Researcher: A phenylalanine stands out on one helix of this target, a large aromatic side chain between a serine and an aspartate. The protein is an acyl carrier protein from Coriobacteriia, and the binder is an antibody Fv, numbered sequentially along each chain.

The target sequence is: MFESVKDILEHYTEYEVREDSSLMGDLRLSSFDLAAIVAEFEDRFSITVDDRDIVNLVTVQDVIDYLEKKTR

The starting antibody is: VH: EVQLVESGGGLVQPGGSLRLSCAASGFSVRRYAISWVRQAPGKGLEWVASIILRLGETDYADSVKGRFTISADTSKNTAYLQMNSLRAEDTAVYYCARIVGKKLPPKLWGQGTLVTVSS VL: DIQMTQSPSSLSASVGDRVTITCRASQDIDGYFAWYQQKPGKAPKLLIYSASSLQSGVPSRFSGSGSGTDFTLTISSLQPEDFATYYCQQSDDLSITFGQGTKVEIK

Backbone model:
């Protein structure tokens, strides 16, 4: 899961992607980046992300946990 | 054939209201941001408002804050601009445009819809 | 809000001329900068994004440069189809600011 998430995030940030990286702080992703990344996750994992859940996605680990829950 | 088509323009009296529509085809508007940009006759481009649909985040130019509201209905693949308390200076062609990222300025534009505010 | 000031407001030039248009931002905008071409009755057309990156399908005679507060659009050899109005543009998250435009006319 981490490698799949990292592959997508690397297109939007020049900073090192680690499981503990904060999306907007460490990776410096914008709101635009986050919206685009969510769309790529929906396509890659064939899921629907509830827009209300996005606010809870603060770190890369939060994204991994969310995707694992949605793909179970 | 990705495209944006604006509609809802027309003649309105000062103090009146109009709602503009920006209908998207060939892509899901939910995945992107939509901006409204206007151009008064013979004048330059002026940004009006933007929305990131997935996040519900909006922003407005100072000239329209409190009078205009940008919104979207993802089930209709359409963004809206509700314009209230219209003034003569709001007379313009209104374009909608798709924004795919903060470093990628809008490439896809509609053809525009004319709003005329006159007595 | 960021102010974008273009120079000149208009210019006259002949086919084959080298044309330079400048845009000055009121504060550092680093990298979120674009140039547009617009012809009467048409929507704006993106030429340059990220200050210097040429949009796909745009001729190589167009180039952009600059960083911080000072940006330049150059047309190396003006063609008949290049007579238009040019706008600089910056984005700051959701907000967008355009310059006032530069009209390029036939001399």
């Amino acid at each position: 899961m981490f490698e799949s998430v990292k592959d997508i995030l690397e297109h939007y940030t020049e900073y090192e992607v680690r499981e503990d990286s904060s999306l907007m702080g460490d990776l410096r992703l914008s709101s635009f980046d986050l919206a685009a990344i969510v769309a790529e996750f929906e396509d890659r994992f064939s899921i629907t992300v509830d827009d209300r859940d996005i606010v809870n996605l603060v770190t890369v680990q939060d994204v991994i946990d969310y995707l694992e829950k949605k793909t179970r | 054939e990705v495209q944006l088509v604006e509609s809802g323009g027309g003649l309105v009296q000062p103090g009146g209201s109009l709602r503009l529509s920006c209908a998207a085809s060939g892509f899901s508007v939910r995945r992107y941001a939509i901006s409204w940009v206007r151009q008064a006759p013979g004048k330059g481009l002026e940004w009006v408002a933007s929305i990131i649909l997935r996040l519900g985040e909006t922003d407005y130019a100072d000239s329209v804050k409190g009078r205009f509201t940008i919104s979207a209905d993802t089930s209709k693949n359409t963004a809206y601009l509700q314009m209230n308390s219209l003034r003569a200076e709001d007379t313009a062609v209104y374009y909608c445009a798709r924004i795919v990222g903060k470093k990628l300025p809008p490439k896809l534009w509609g053809q525009g819809t004319l709003v005329t505010v006159s007595s | 809000d960021i102010q974008m000031t273009q120079s000149p407001s208009s210019l006259s030039a002949s086919v084959g001329d080298r044309v330079t248009i400048t845009c000055r931002a009121s504060q550092d905008i680093d990298g979120y900068f674009a140039w547009y071409q617009q012809k009467p009755g048409k929507a704006p057309k993106l030429l340059i994004y990220s200050a210097s990156s040429l949009q796909s399908g745009v001729p190589s005679r167009f180039s952009g440069s600059g960083s911080g507060t000072d940006f330049t659009l150059t047309i190396s050899s003006l063609q008949p189809e290049d007579f238009a109005t040019y706008y600089c543009q910056q984005s700051d998250d959701l907000s967008i600011t355009f310059g006032q435009g530069t009209k390029v006319e036939i001399k």

How should I read the outcomes?

Modeller: The structures and the effects on binding are all computed, and none has been checked by experiment. Each design is compared with the parent, meaning the best design so far.

Researcher: What happens with lysine in place of heavy-chain Arg54, in CDR-H2?

Modeller: That design comes out behind in the prediction. Lysine keeps the positive charge but offers fewer hydrogen-bond donors than arginine. Neither it nor the starting antibody settles into a reliable placement on the target, so no contact explains the drop. Arg54 stays.

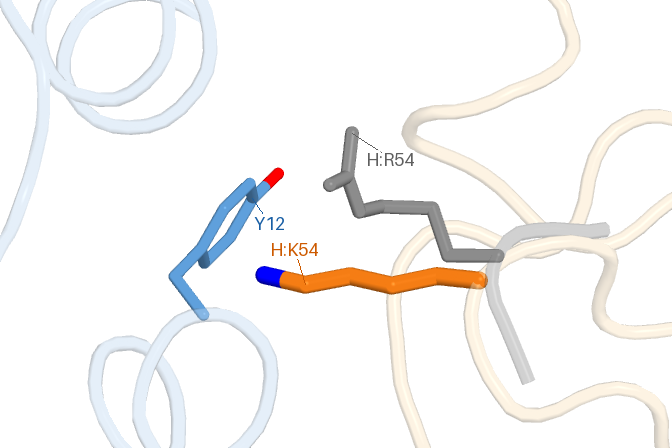
Lysine (orange) in place of heavy-chain Arg54 (gray) with target Tyr12 (blue), the old binder superimposed on the new pose. Dashes in these pictures mark polar contacts in a single prediction; only those that persist from model to model count as bonds in the text.

Researcher: And phenylalanine in place of its neighbor, heavy-chain Leu55?

Modeller: The prediction is about level. An aromatic ring replaces a branched hydrophobic side chain, but the antibody's position remains uncertain, so there are no dependable contacts to compare. The starting antibody is still the parent.

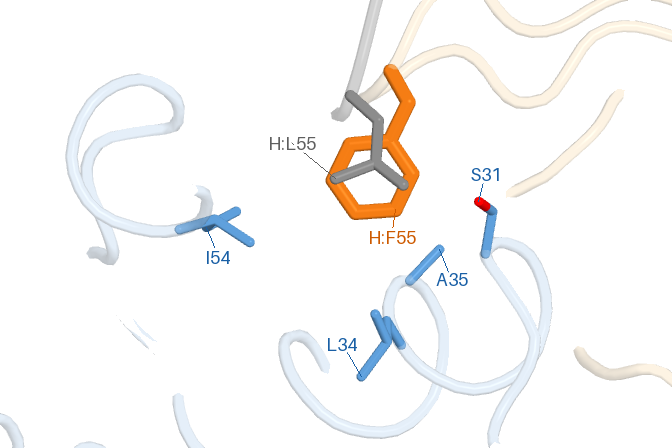
Phenylalanine in place of heavy-chain Leu55, with target Ser31, Leu34, Ala35 and Ile54.

Researcher: What about valine in place of heavy-chain Ile52, together with leucine in place of heavy-chain Val100?

Modeller: This is expected to be a much stronger binder, and it becomes the parent. Where the model was unsure of the arrangement, it now gives a defined interface. Val52, in CDR-H2, rests against target Ser31 and Phe32, the aromatic residue you mentioned. Leu100, in CDR-H3, only grazes target Tyr12, Phe32, Asp33 and Ala36.

One side chain loses a carbon and the other gains one, which may let the loops fit around the target's helix. Since the substitutions arrive together, neither can take the credit alone.

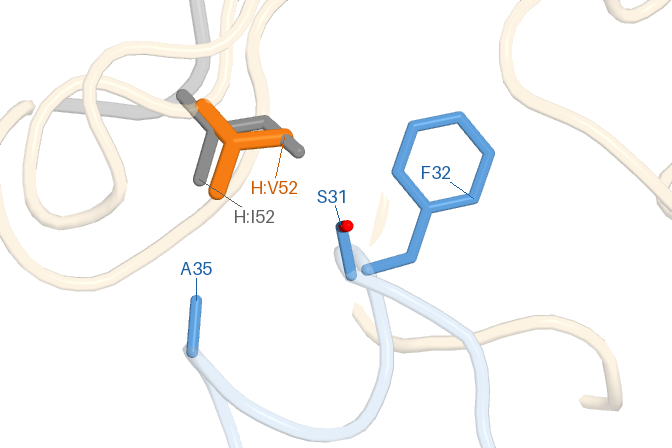
Valine in place of heavy-chain Ile52, with target Ser31, Phe32 and Ala35.

Researcher: How does glutamine do in place of heavy-chain Lys102, in CDR-H3?

Modeller: It is expected to hurt badly. Lys102 hydrogen bonds to the backbone of target Arg28 and lies against Ser30 and Asp33, while its own backbone bonds to Asp33. Glutamine retains only that last bond, which does not need a particular side chain. Being shorter and neutral, it probably cannot replace lysine's reach to the target loop or its charge beside an aspartate. The parent keeps Lys102.

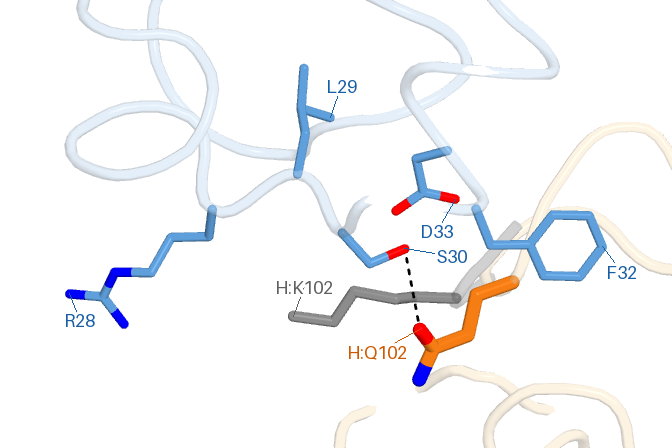
Glutamine in place of heavy-chain Lys102, with target Arg28, Leu29, Ser30, Phe32 and Asp33.

Researcher: In the same loop, what about lysine in place of heavy-chain Leu104?

Modeller: That comes out ahead in the prediction. Leucine makes only glancing contact with target Tyr12, whereas lysine settles against it. Lysine's long hydrocarbon stem can lie along an aromatic ring while leaving its charged tip in water, which may explain the gain. Positive charge may also suit this acidic target, although no steady salt bridge appears here. The new parent carries Val52, Leu100 and Lys104.

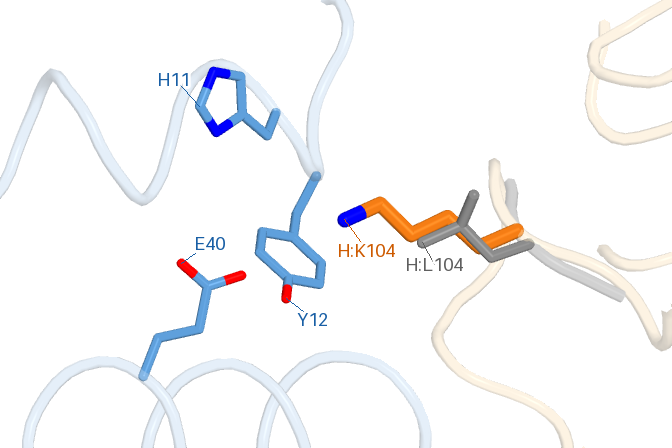
Lysine in place of heavy-chain Leu104, with target His11, Tyr12 and Glu40.

Researcher: With that parent, what does glutamine in place of heavy-chain Lys102 do?

Modeller: Again, it is expected to be a far weaker binder. The parent's Lys102 bonds to the backbone of target Arg28, touches Ser30 and makes its backbone bond to Asp33. With glutamine, the antibody no longer has a trustworthy placement at all. The extra lysine at 104 does not compensate, suggesting that Lys102 is a specific anchor beyond its contribution to overall charge. It stays.

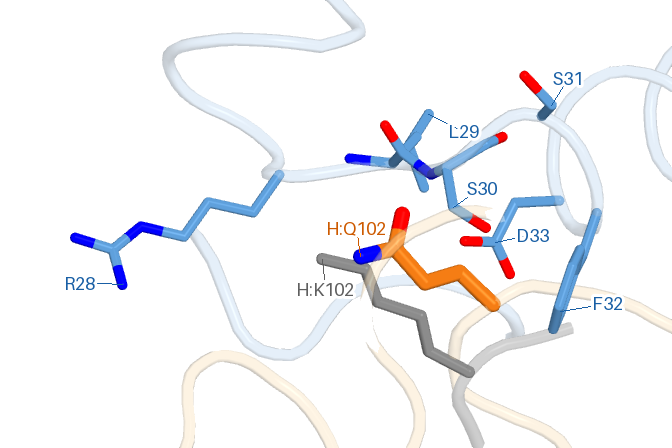
Glutamine in place of heavy-chain Lys102, the variant superimposed on the earlier design's pose, with target Arg28 through Asp33.

Researcher: What about threonine in place of heavy-chain Val52?

Modeller: The design falls far behind in the prediction. In this parent, valine sits against target Ser31, while threonine contacts Phe32 instead. Over in CDR-H3, heavy-chain Lys103 loses its packing with target Tyr12 and Glu14, along with its salt bridge to Glu14.

Threonine has nearly valine's shape, with a hydroxyl replacing a methyl. My inference is that this close-fitting spot accommodates a polar group poorly, and that the adjustment spreads across the interface. Val52 is retained.

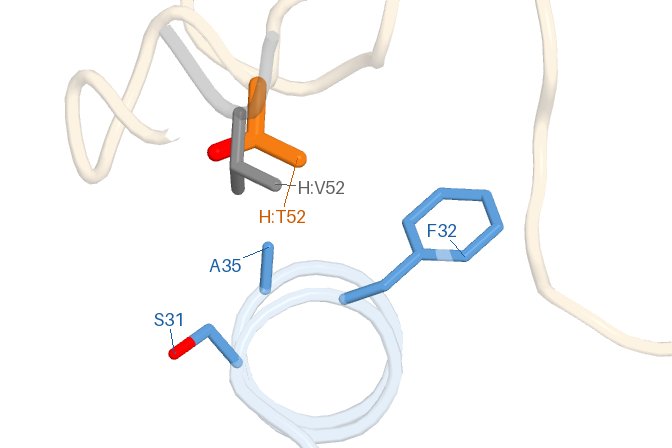
Threonine in place of heavy-chain Val52, with target Ser31, Phe32 and Ala35.

Researcher: How about leucine in place of heavy-chain Ile99, combined with phenylalanine in place of light-chain Tyr32?

Modeller: Together they are expected to hurt a great deal, so neither is kept. Ile99, in CDR-H3, lies against target Phe32, and light-chain Tyr32, in CDR-L1, brushes target Glu14 and Tyr15. Neither replacement holds a consistent contact. Light-chain Ile96 also comes away from target Phe32, and heavy-chain Val52 from Ser31.

Other heavy-chain contacts appear: Arg31 with the backbone of target Ala39, Arg54 with Val38, and Lys102 with Phe32. They do not make up the loss. Moving the branch point at 99 may spoil the fit around the target's ring, but the missing tyrosine hydroxyl could also matter.

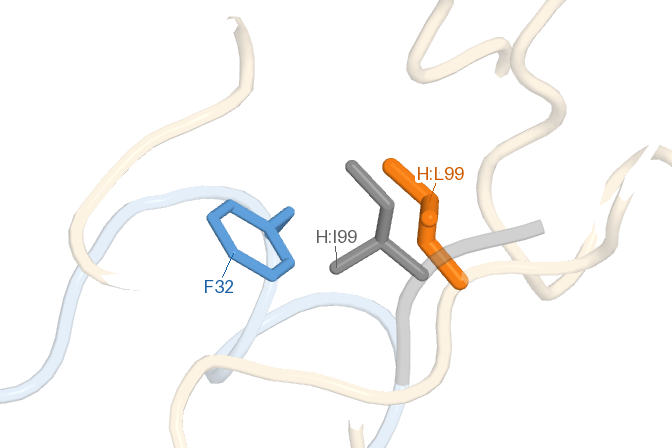
Leucine in place of heavy-chain Ile99, with target Phe32.

Researcher: And valine in place of heavy-chain Ile99, on its own?

Modeller: That makes little difference to the prediction, and the parent stands. Valine meets target Phe32 just as isoleucine does. Both branch at the first side-chain carbon, whereas leucine branches farther out, so shape near the backbone may matter more than length. That remains tentative because the leucine came with another substitution.

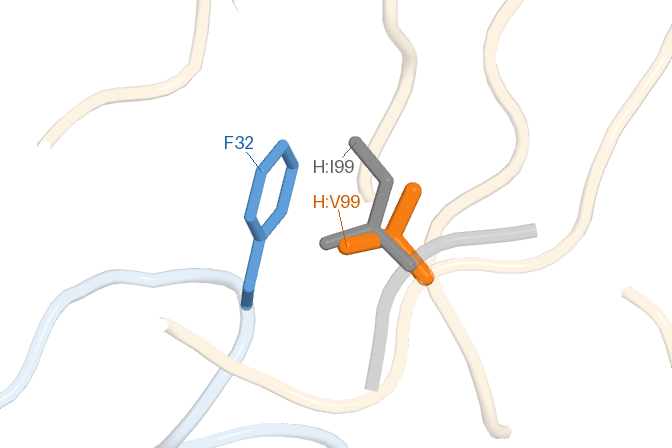
Valine in place of heavy-chain Ile99, with target Phe32.

Researcher: What does glutamine in place of light-chain Asp93 do, in CDR-L3?

Modeller: It is expected neither to help nor to hurt appreciably. Either side chain only skims target Phe32, so the charge here seems to matter little. Elsewhere, heavy-chain Arg54 gains contact with target Val38, and heavy-chain Arg31 loses its salt bridge to Glu42. Asp93 remains in the parent.

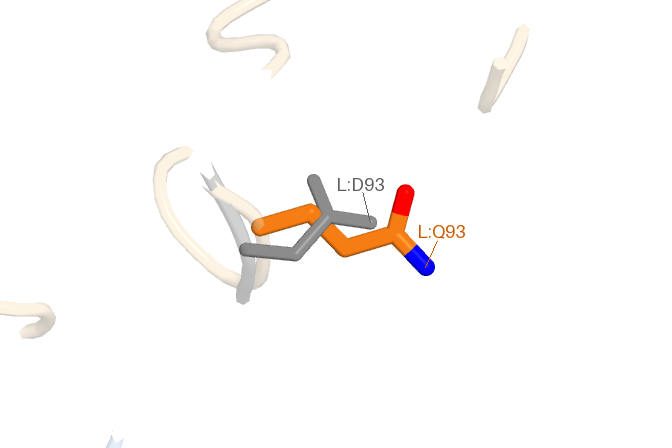
Glutamine in place of light-chain Asp93, with no target residue near enough to be drawn.

Researcher: Next to it, what about tryptophan in place of light-chain Leu94?

Modeller: This design is expected to be a much weaker binder. Leucine nestles against target Phe32, and tryptophan touches both Phe32 and Ala36. However, heavy-chain Lys102 loses its packing with target Ser30, heavy-chain Lys103 loses its packing with Glu14, and light-chain Asp30 loses its salt bridge to Arg28. The bulky ring probably wedges the partners apart, gaining local contact at the expense of the surrounding fit. Leu94 stays.

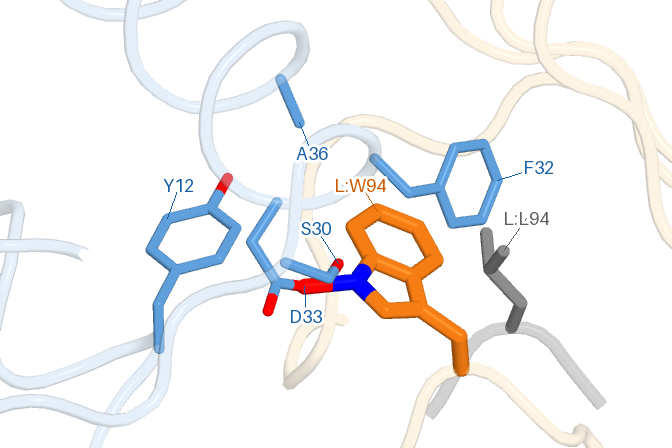
Tryptophan in place of light-chain Leu94, the old binder superimposed on the new pose, with target Tyr12, Ser30, Phe32, Asp33 and Ala36.

Researcher: In CDR-H1, how does asparagine do in place of heavy-chain Tyr32?

Modeller: It comes out roughly even in the prediction. Tyrosine covers target Ala36 and Ala39, while the smaller asparagine only just reaches Ala36. Light-chain Ile96 also loses contact with target Phe32. The contacts do not explain why this costs so little, though the ring appears dispensable. With no gain, the parent keeps its tyrosine.

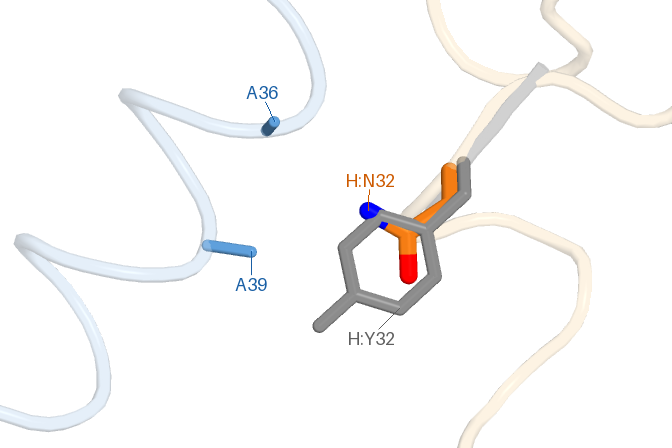
Asparagine in place of heavy-chain Tyr32, with target Ala36 and Ala39.

Researcher: And glutamine in place of heavy-chain Arg31?

Modeller: That substitution is expected to hurt severely. Arginine lies across target Ala39 and forms salt bridges with Glu42 and Asp43. Glutamine keeps the Ala39 contact but has no charge to pair with those acids. Heavy-chain Lys104 gains a salt bridge to target Glu40, and heavy-chain Arg54 reaches Val38, without rescuing the design.

The Glu42 bridge also disappears in the light-chain Gln93 design at little cost, so the likely problem is losing the pairing with this acidic patch altogether. Arg31 is kept.

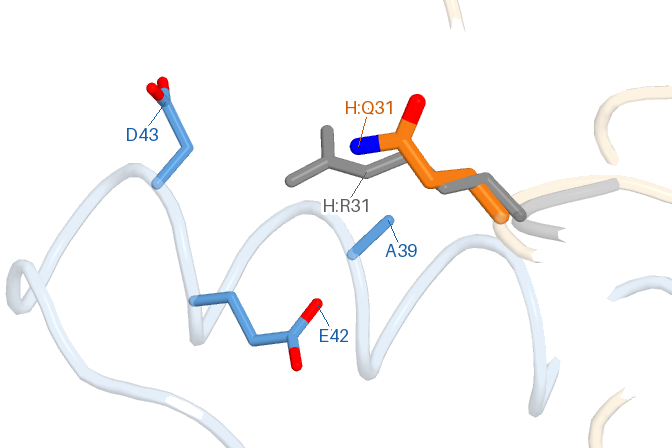
Glutamine in place of heavy-chain Arg31, with target Ala39, Glu42 and Asp43.

Researcher: What about methionine in place of heavy-chain Arg30, along with isoleucine in place of heavy-chain Lys103?

Modeller: The pair comes out behind in the prediction and is not carried forward. Arg30, in CDR-H1, forms a salt bridge with target Asp51, whereas methionine finds no lasting partner. Lys103 runs along target Tyr12, Thr13 and Glu14 and pairs with the Glu14 charge. Isoleucine keeps only Tyr12 and Thr13. Heavy-chain Arg31 also loses its bridge to target Glu42, while heavy-chain Arg54 picks up Val38. Removing positive charges that face acids is a plausible cause, but I cannot divide the cost between the substitutions.

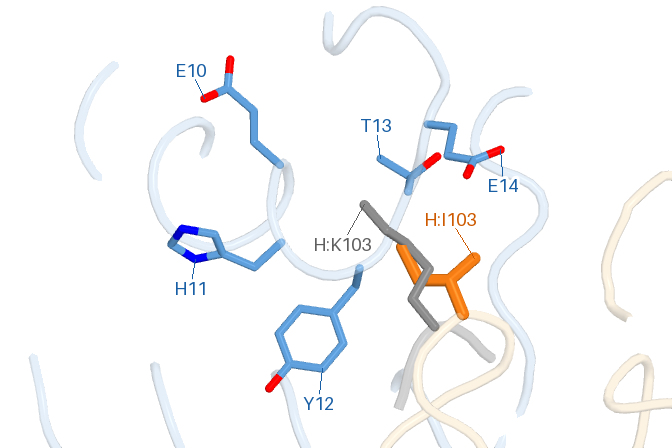
Isoleucine in place of heavy-chain Lys103, with target Glu10, His11, Tyr12, Thr13 and Glu14.

Researcher: How does tyrosine alone fare in place of heavy-chain Lys103?

Modeller: It is expected to be a far weaker binder, so Lys103 stays. Tyrosine preserves the packing along target Tyr12, Thr13 and Glu14, but replaces the Glu14 salt bridge with a hydrogen bond. It loses despite added heavy-chain contacts from Arg31 to the backbone of target Ala39, Ser50 to Phe32, and Arg54 to Val38.

Tyrosine and isoleucine both lack lysine's charge, which suggests that Glu14 prefers a positive partner. The contacts leave unexplained why tyrosine alone costs more than the isoleucine and methionine pair.

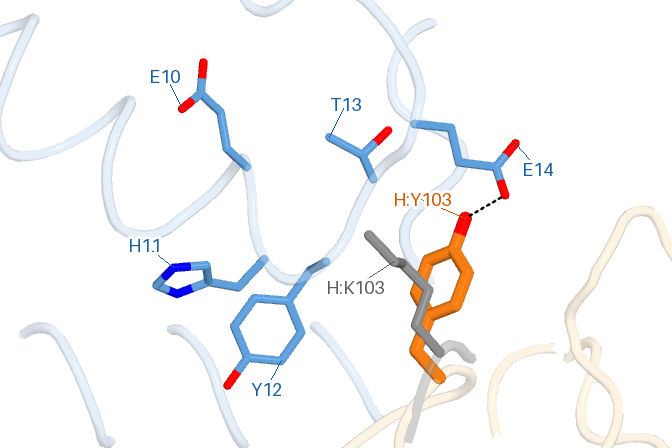
Tyrosine in place of heavy-chain Lys103, with target Glu10, His11, Tyr12, Thr13 and Glu14.

Researcher: Which design is best overall?

Modeller: The one with heavy-chain Val52, Leu100 and Lys104. It is expected to be a much stronger binder than the starting antibody, and its interface is modelled with confidence.

Its sequence is: VH: EVQLVESGGGLVQPGGSLRLSCAASGFSVRRYAISWVRQAPGKGLEWVASIVLRLGETDYADSVKGRFTISADTSKNTAYLQMNSLRAEDTAVYYCARILGKKKPPKLWGQGTLVTVSS VL: DIQMTQSPSSLSASVGDRVTITCRASQDIDGYFAWYQQKPGKAPKLLIYSASSLQSGVPSRFSGSGSGTDFTLTISSLQPEDFATYYCQQSDDLSITFGQGTKVEIK

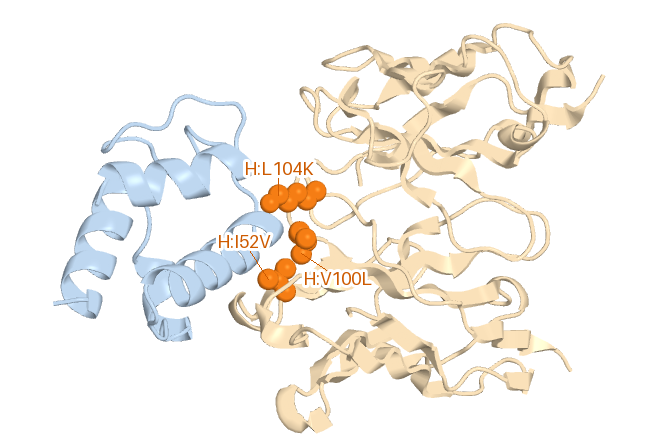
The final complex, with the target pale blue, the binder pale orange and the side chains that differ from the start shown as orange spheres.

Researcher: So what does this target want from a binder?

Modeller: The predictions favor a snug hydrophobic center with positive charges around it. Target Phe32 is surrounded by heavy-chain Ala33 and Ile99 and light-chain Leu94 and Ile96, with heavy-chain Val52 alongside at Ser31. Modest aliphatic side chains suit this center, and valine serves about as well at 99.

Around it, they favor long basic side chains on the heavy chain: Arg31 for target Glu42 and Asp43, Lys102 for the Arg28 backbone, Lys103 for Glu14, and Lys104 along Tyr12. Heavy-chain Arg54 pairs with target Glu42 and Asp51, heavy-chain Arg30 with Asp51, and light-chain Asp30 with Arg28, though their individual contributions are less certain.

Heavy-chain Tyr32 and light-chain Asp93 appear more tolerant. The predictions argue against threonine at heavy-chain 52, tryptophan's bulk at light-chain 94, and neutral replacements at heavy-chain 31, 102 or 103, even when those preserve packing or add contacts elsewhere.